The target is a bacterial endonuclease domain-containing protein, possibly a single domain of it. Its site is a mostly helical patch, and the binder is an antibody Fv.

Target sequence: MTAAEKRLWYRLRAHRFLGLSIRRQAPIGPFIADFLIPAHRLIIEVDGGRHGGVPDMARDAWLAGCGYHTLRFWNDEVMCNLPGVLQRIAEEVAE

Starting binder: VH: QVQLVESGGGVVKPGGSLRVSCVVSGFTISIYIMHWVRQAPGKGLEWVSSIYPLIGSTNYAESVKGRFTISRDNAKNSLYLQMNSLRAEDTAVYYCARTGVSEGALNWFDPWGQGTLVTVSS VL: QAVVTQPPSVSGAPGQRVIISCTGSGSSLMGIMSVHWYQQLPGTAPKLLIYGNNNRPSGVPDRFSGSKSGTSASLAITGLQAEDEADYYCQSLGPGSTSVFGGGTKLTVL

Here is the predicted structure of the unmutated complex.
């Protein structure tokens, strides 16, 4: 796990975030999600670069076809604005 | 139709207190990040405070820390800024704003209210 | 201290292209975080113009564009029109989840 992923996981683990069960490095079909909130079919990805290119589009389309929604954050957003990241995740699950 | 309407501005003496309000419609204030931004007459924009309601966090510009308090009333769908120990340099139009709605961008303001004027004068 | 600097004024004739710069220094996070731009017409509230460095919200003409390189960002306005006469502000994240505005640039259409 990257430094950003470790920082986010510390806030998400052990039902610390809204009492939710959150899994890290969760296998979903042929892919592994950085974090998964199963109750909301919500995938959270923390990326070092803005996009991984064409494979990321195909991955997201496949996961969306399976009913998952993906929320992406940059490493720098997690490191420099963790409150904003957590608030954005909370907004998504409240919907 | 998202709308933000500020009120409660007026004239107050230095050292006094005033509370400005922002009533919102078209979204629920209980779950979205809200901000106060001010603009002294003839001057630029200055961020004042933000509230992160779902994680229970607030934040303040250094120039107002300890004197101003951001809060909300979910039942009234209203945002507040309590301003204490007011100074002449706090004279400004006070705008409320929401964090904009888009994936991956967390720190921009859309929409804005039209503002309410606070004048601190002897 | 996070500092975001803009030129106090720029001008251009109708139809011309103008560029408004925005530079971060000190503890500014402009080098790693997105920059956003706002237009403020005289006597009105600010309005979002560009977000996330280069995205236009619905209703903003494509003659407005944004870019960022390192600690410097630019707003470009092509086909300048009289109604573009306004104050323009850039904004980015500062330390501790603060927000930092540039000082503003007055655009005069000649």
């Amino acid at each position: 796990m990257t430094a950003a992923e470790k920082r986010l996981w510390y806030r998400l683990r052990a039902h610390r975030f809204l009492g939710l069960s959150i899994r890290r490095q969760a296998p979903i079909g042929p892919f592994i999600a950085d974090f998964l909130i199963p109750a909301h079919r919500l995938i959270i990805e923390v990326d070092g670069g803005r996009h991984g290119g064409v494979p990321d589009m195909a991955r997201d389309a496949w996961l969306a076809g399976c009913g998952y929604h993906t929320l992406r954050f940059w490493n720098d957003e997690v490191m420099c604005n963790l409150p904003g990241v957590l608030q954005r995740i909370a907004e998504e699950v409240a919907e | 139709q998202v709308q933000l309407v500020e009120s409660g501005g007026g004239v107050v003496k230095p050292g006094g207190s005033l509370r400005v309000s922002c009533v919102v419609s078209g979204f629920t204030i209980s779950i979205y990040i809200m901000h106060w931004v001010r603009q002294a007459p003839g001057k630029g924009l200055e961020w004042v405070s933000s509230i992160y309601p779902l994680i229970g966090s607030t934040n303040y510009a250094e120039s107002v820390k300890g004197r101003f308090t951001i809060s909300r009333d979910n039942a009234k769908n209203s945002l507040y800024l309590q301003m204490n120990s007011l100074r002449a340099e706090d004279t400004a139009v006070y705008y409320c704003a929401r964090t904009g709605v888009s994936e991956g961008a967390l720190n921009w303001f859309d929409p804005w209210g039209q503002g309410t004027l606070v004048t601190v004068s002897s | 201290q996070a500092v975001v600097t803009q030129p106090p004024s720029v001008s251009g004739a109708p139809g011309q292209r103008v560029i408004i710069s925005c530079t971060g220094s000190g503890s500014s996070l402009m080098g790693i975080m997105s920059v956003h731009w706002y237009q403020q017409l005289p006597g009105t509230a600010p309005k979002l113009l560009i977000y996330g460095n280069n995205n236009r919200p619905s209703g903003v003409p494509d003659r407005f564009s944004g870019s960022k390189s390192g600690t410097s960002a630019s707003l470009a306005i092509t086909g300048l029109q009289a109604e573009d006469e306004a104050d323009y502000y850039c904004q980015s994240l500062g330390p501790g989840s603060t927000s930092v505005f540039g000082g503003g640039t007055k655009l005069t259409v000649l």

The site runs mainly from target Arg72 to Ala94, mixing acidic Asp76, Glu77 and Glu91 with polar Asn81 and Gln87 and nonpolar Cys80, Pro83 and Leu86. Binder residues are marked HC (heavy chain) or LC (light chain), and unmarked residues belong to the target. Numbering is sequential along each chain.

All structures and effects on binding described here come from computational prediction, not from experiment. Each round makes swaps in the template, the best design so far.

## Round 1

Problem: What do HC I33N and LC L93H do to the starting design?

Solution: The variant ranks far worse and is dropped. HC Ile33 originally rests on Gln87, and LC Leu93 on Cys80 and Asn81. Polar replacements may spoil this packing, but the variant cannot be placed reliably, so its contacts are unknown.

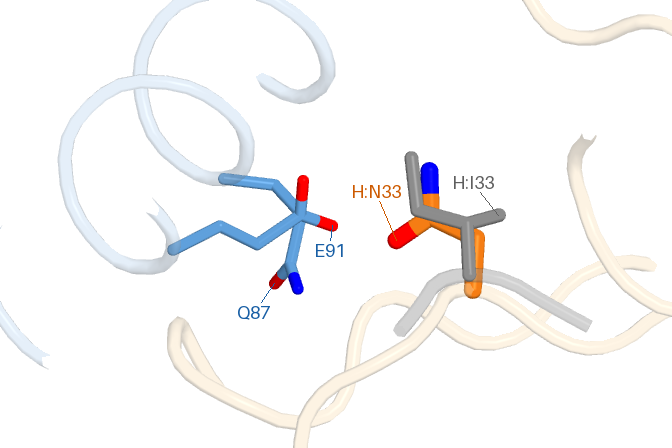
HC I33N near target Gln87 and Glu91, with the old side chain gray, the new one orange and target residues blue. The close-ups each come from a single predicted structure, whose polar contacts are dashed; the text counts only contacts that most of the models share.

## Round 2

Problem: How do HC Y52K and HC A105S fare?

Solution: They are predicted to be strongly deleterious, and the template stays. HC Tyr52 lies across Pro83, Gly84 and Gln87, while HC Ala105 only grazes Glu77. Lysine may be a poor substitute for a broad ring, though no dependable structure emerges to show it.

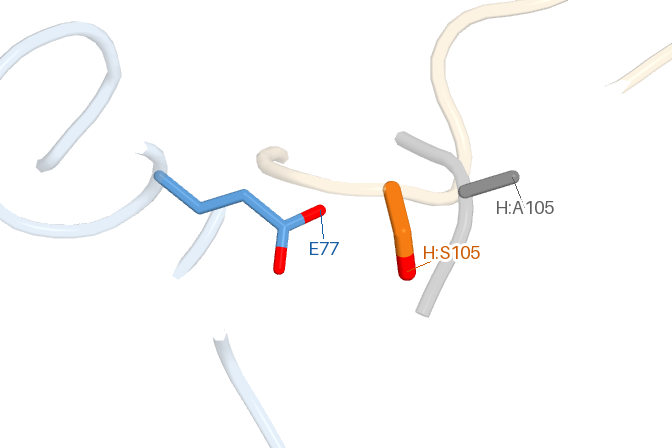
HC A105S near target Glu77, with the variant overlaid on the template's pose.

## Round 3

Problem: What follows from HC I31P with HC A105K?

Solution: The modelled interaction gets weaker, so neither is kept. HC Pro31 preserves the backbone hydrogen bond to Gln87. HC Lys105 skims Trp74 and Glu77 without forming a salt bridge, and LC Ile32 settles against Asp76. These contacts do not explain the decline.

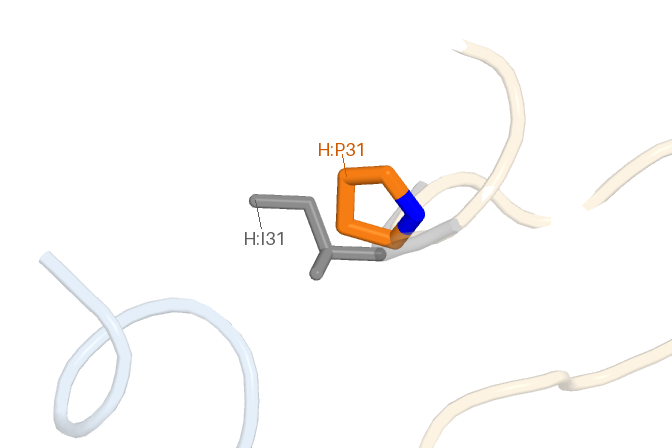
HC I31P, with no target residue near enough to draw.

## Round 4

Problem: Do LC L29V and LC S34G change anything?

Solution: They are predicted to be neutral and are not retained. The shorter LC Val29 largely loses leucine's contact with Cys80, and LC position 34 has no steady partner either way. New packing may compensate: HC Ala105 meets Glu77, and LC Ile32 meets Asp76 and Cys80.

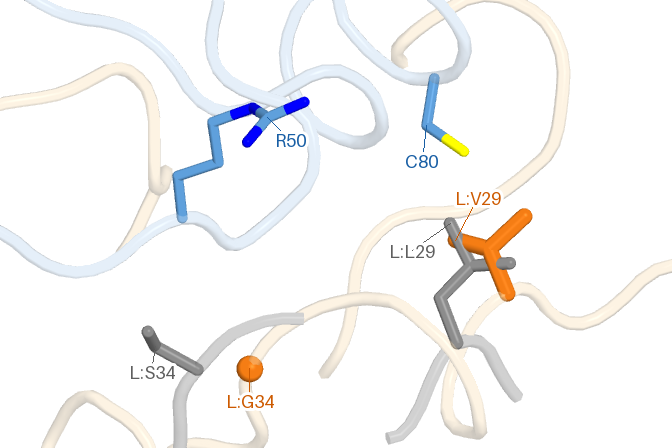
LC L29V and LC S34G with target Arg50 and Cys80.

## Round 5

Problem: What is the effect of HC V101T plus LC I32R?

Solution: This design ranks better and becomes the template. Where LC Ile32 only brushes Asp76 and Cys80, arginine packs against both and forms a salt bridge with Asp76. LC Met33 also gains contact with Cys80. HC position 31's distant neighbour in sequence, HC position 101, makes no steady target contact before or after, so charge pairing is the likelier cause, although the swaps are not tested separately.

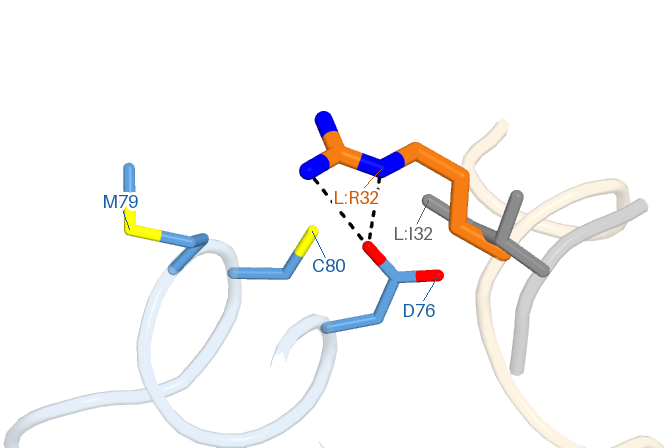
LC I32R with target Asp76, Met79 and Cys80.

## Round 6

Problem: How does the template respond to HC Y32F and LC M33L?

Solution: Its rank hardly moves, so both are set aside. LC Leu33 covers Asp76, Glu77 and Cys80 as methionine does, suggesting that either nonpolar chain fits. HC Phe32 touches Glu91 more lightly than tyrosine, and LC Leu93 loses Cys80, at no evident net cost.

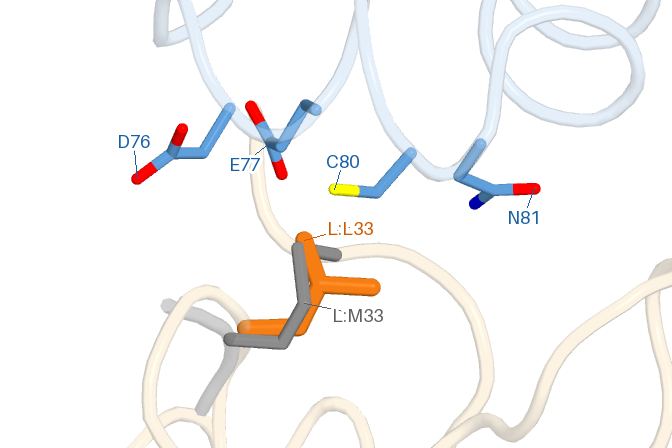
LC M33L with target Asp76, Glu77, Cys80 and Asn81.

## Round 7

Problem: What happens with HC I33T and LC M33K?

Solution: The pair is expected to hurt and is discarded. HC Thr33 loosens the packing on Gln87. Despite its positive charge, LC Lys33 leaves Asp76 and Glu77, keeping only Cys80. LC Arg32 loses its salt bridge, and both it and LC Leu29 lose Cys80. Gains elsewhere, including a backbone hydrogen bond between LC Ser97 and Cys80, apparently fall short of compensating.

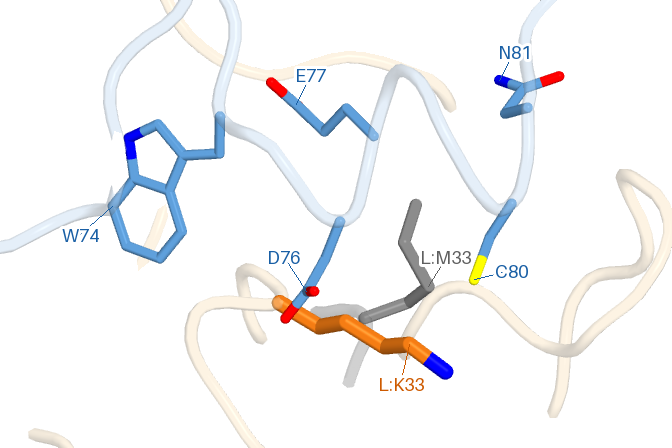
LC M33K with target Trp74, Asp76, Glu77 and Cys80.

## Round 8

Problem: Where do HC I55T and LC M33R leave the design?

Solution: It ranks far worse, and the template stands. HC Ile55 had covered Pro83, Leu86 and Gln87, and LC Met33 had covered Asp76, Glu77 and Cys80. Making both more polar plausibly disrupts packing, but the new complex is too uncertain to interpret.

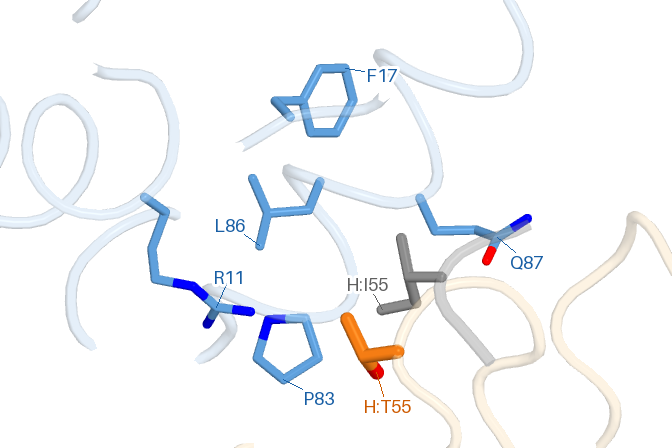
HC I55T with target Pro83, Leu86 and Gln87.

## Round 9

Problem: What comes of LC M33Q together with LC L93F?

Solution: The modelled interaction gets much weaker, and neither is adopted. LC Gln33 loses Cys80 and scarcely reaches Asp76 and Glu77, while LC Phe93 gives up leucine's contacts with Cys80 and Asn81. Thinner packing around Cys80 may account for the drop.

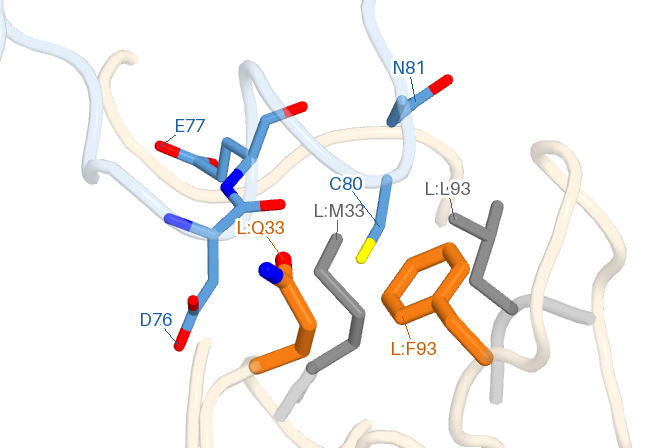
LC M33Q and LC L93F with target Asp76, Glu77, Cys80 and Asn81.

## Round 10

Problem: How do HC P53H and LC R32I compare with the template?

Solution: They rank far worse and are left behind. LC Ile32 still meets Asp76 but lacks the salt bridge and the Cys80 contact. HC His53, like proline, only grazes Gln87, yet nearby HC Ile55 stops packing on that residue. Either disturbance could contribute.

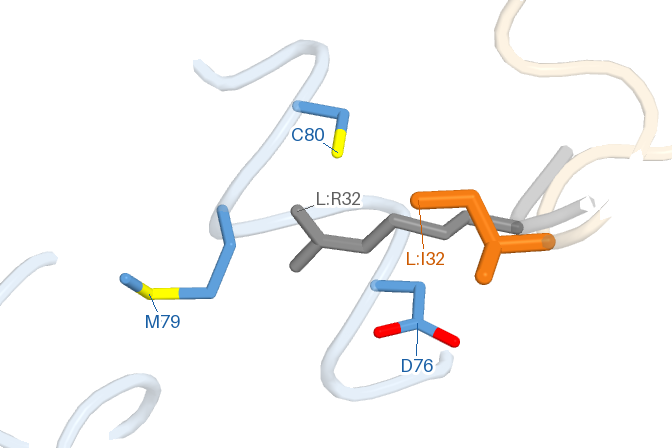
LC R32I with target Asp76, Met79 and Cys80.

## Round 11

Problem: What do HC I31L and HC S57F bring?

Solution: They are predicted to be beneficial, and both enter the template. HC Phe57 reaches Pro83, whereas serine has no steady contact. HC Leu31 keeps the backbone hydrogen bond to Gln87 but gives up packing on Glu91. Aromatic rings sit well against proline, a plausible source of the gain, though neither swap is isolated.

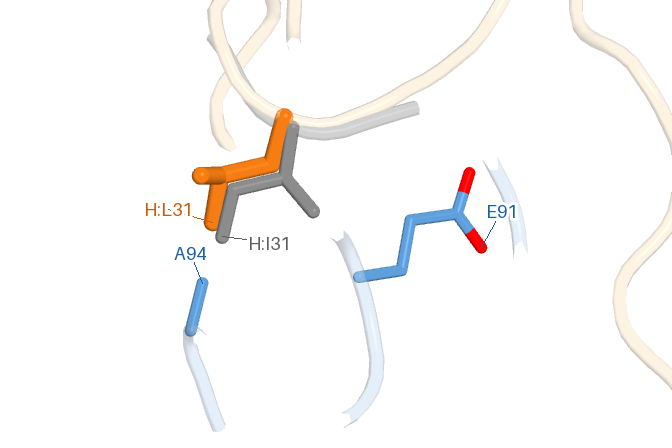
HC I31L with target Glu91 and Ala94.

## Round 12

Problem: What results from HC I55D and LC S97N?

Solution: They are expected to hurt greatly and are rejected. HC Asp55 trades packing on Pro83, Leu86 and Gln87 for a salt bridge with Arg11. HC Leu54 shifts from Glu91 toward Phe17, Leu18 and Leu86, and HC Tyr52 loses Gln87. LC Asn97 keeps the hydrogen bond to Asn81 and adds contact with Pro83. Placing a charge beside a nonpolar patch probably costs more than the new contacts return.

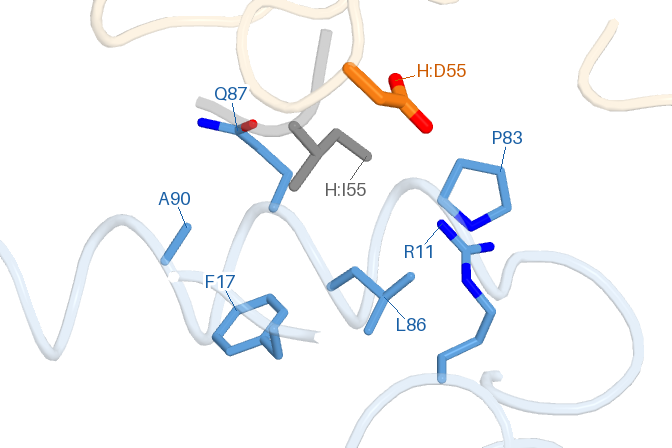
HC I55D with target Arg11, Phe17, Pro83, Leu86 and Gln87.

## Round 13

Problem: How does HC Y32K combine with LC R32V?

Solution: The modelled interaction is about unchanged, and the template remains. LC Val32 still touches Asp76 but loses the salt bridge and Cys80. HC Lys32 turns tyrosine's faint contact with Glu91 into a salt bridge, so one charge pair may offset the other.

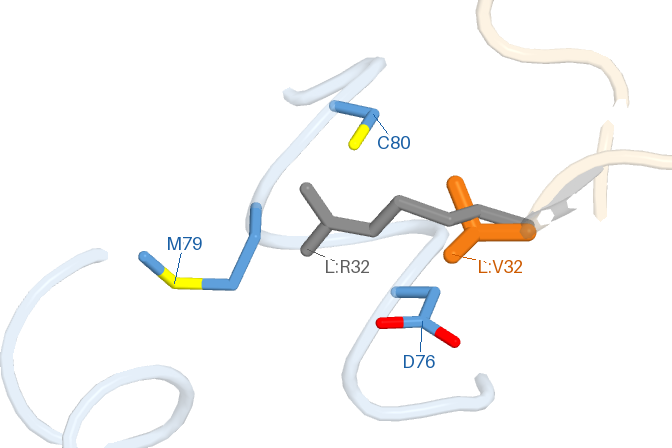
LC R32V with target Asp76, Met79 and Cys80.

## Round 14

Problem: Do HC F57W and LC L93Q shift the ranking?

Solution: It stays about level, so neither is carried forward. HC Trp57 rests on Pro83 as phenylalanine does. LC Gln93 replaces packing on Cys80 and Asn81 with a hydrogen bond to the Cys80 backbone, seemingly an even exchange.

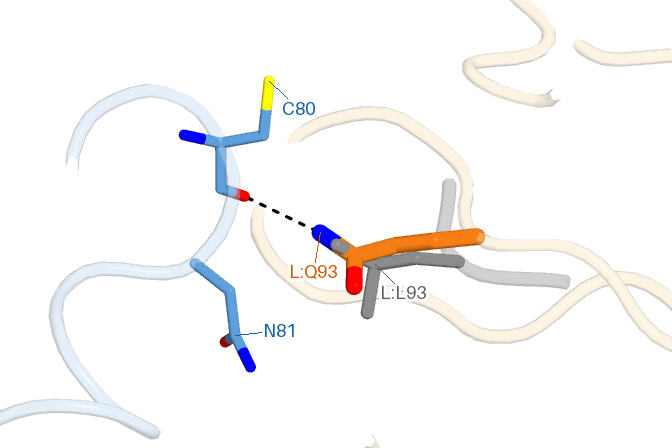
LC L93Q with target Cys80 and Asn81.

## Round 15

Problem: What about HC I55V with LC L93F?

Solution: The pair is predicted to be neutral, leaving the template in place. HC Val55 loses Pro83 but holds Leu86 and Gln87, LC Phe93 loses Cys80 but holds Asn81, and HC Leu106 gains Glu77. Tolerance of LC L93F here suggests that the drop in round 9 stems from LC M33Q or that combination, although the templates differ.

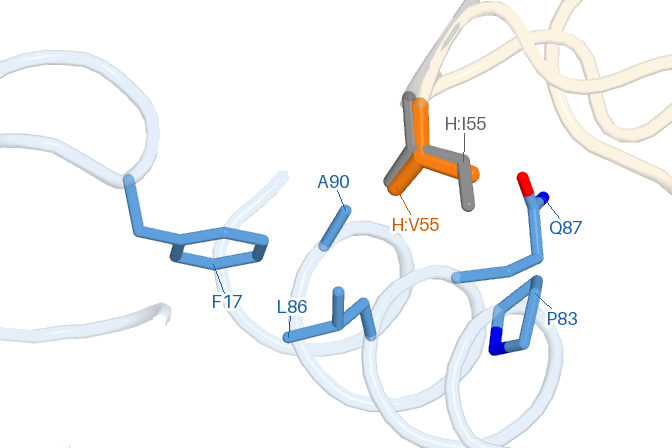
HC I55V with target Pro83, Leu86 and Gln87.

## The resulting design

The best design comes from round 11 and ranks far better than the start, with a confidently predicted interface. It carries HC I31L, HC S57F, HC V101T and LC I32R.

Final binder: VH: QVQLVESGGGVVKPGGSLRVSCVVSGFTISLYIMHWVRQAPGKGLEWVSSIYPLIGFTNYAESVKGRFTISRDNAKNSLYLQMNSLRAEDTAVYYCARTGTSEGALNWFDPWGQGTLVTVSS VL: QAVVTQPPSVSGAPGQRVIISCTGSGSSLMGRMSVHWYQQLPGTAPKLLIYGNNNRPSGVPDRFSGSKSGTSASLAITGLQAEDEADYYCQSLGPGSTSVFGGGTKLTVL

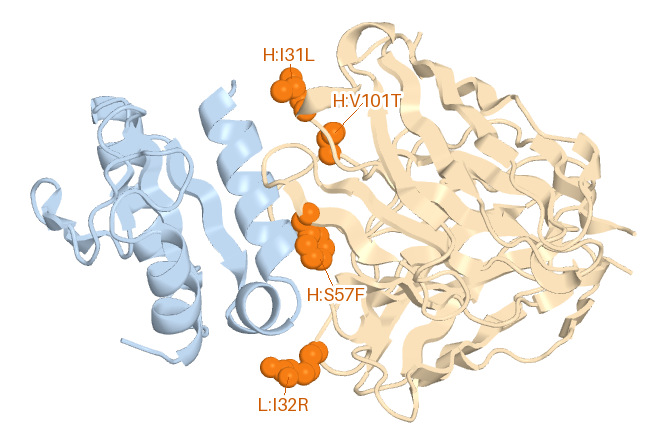
The final complex, with the target pale blue, the binder pale orange and side chains that differ from the start as orange spheres.

## What the target wants

Around target Pro83 to Glu91, the predictions favor nonpolar cover: aromatic rings at HC positions 52 and 57, and aliphatic chains at HC positions 33, 54 and 55. Backbone hydrogen bonds supplement this, linking HC Leu31 and HC Leu54 to Gln87, HC Ser102 to Arg88, and HC Ala105 to Glu77.

Around target Asp76 to Asn81, they favor LC Arg32 paired with Asp76, methionine or leucine at LC position 33, LC Leu29 against Cys80, and a hydrogen bond from LC Ser97 to Asn81. HC Lys32 paired with Glu91 may be an alternative salt bridge, and LC position 93 can accept leucine, glutamine or, in some settings, phenylalanine.

The predictions disfavor designs with polar or charged replacements at HC positions 33, 52 and 55 or LC position 33, though each was tested alongside another swap. A nearby opposite charge appears to be too little reason to give up close nonpolar packing.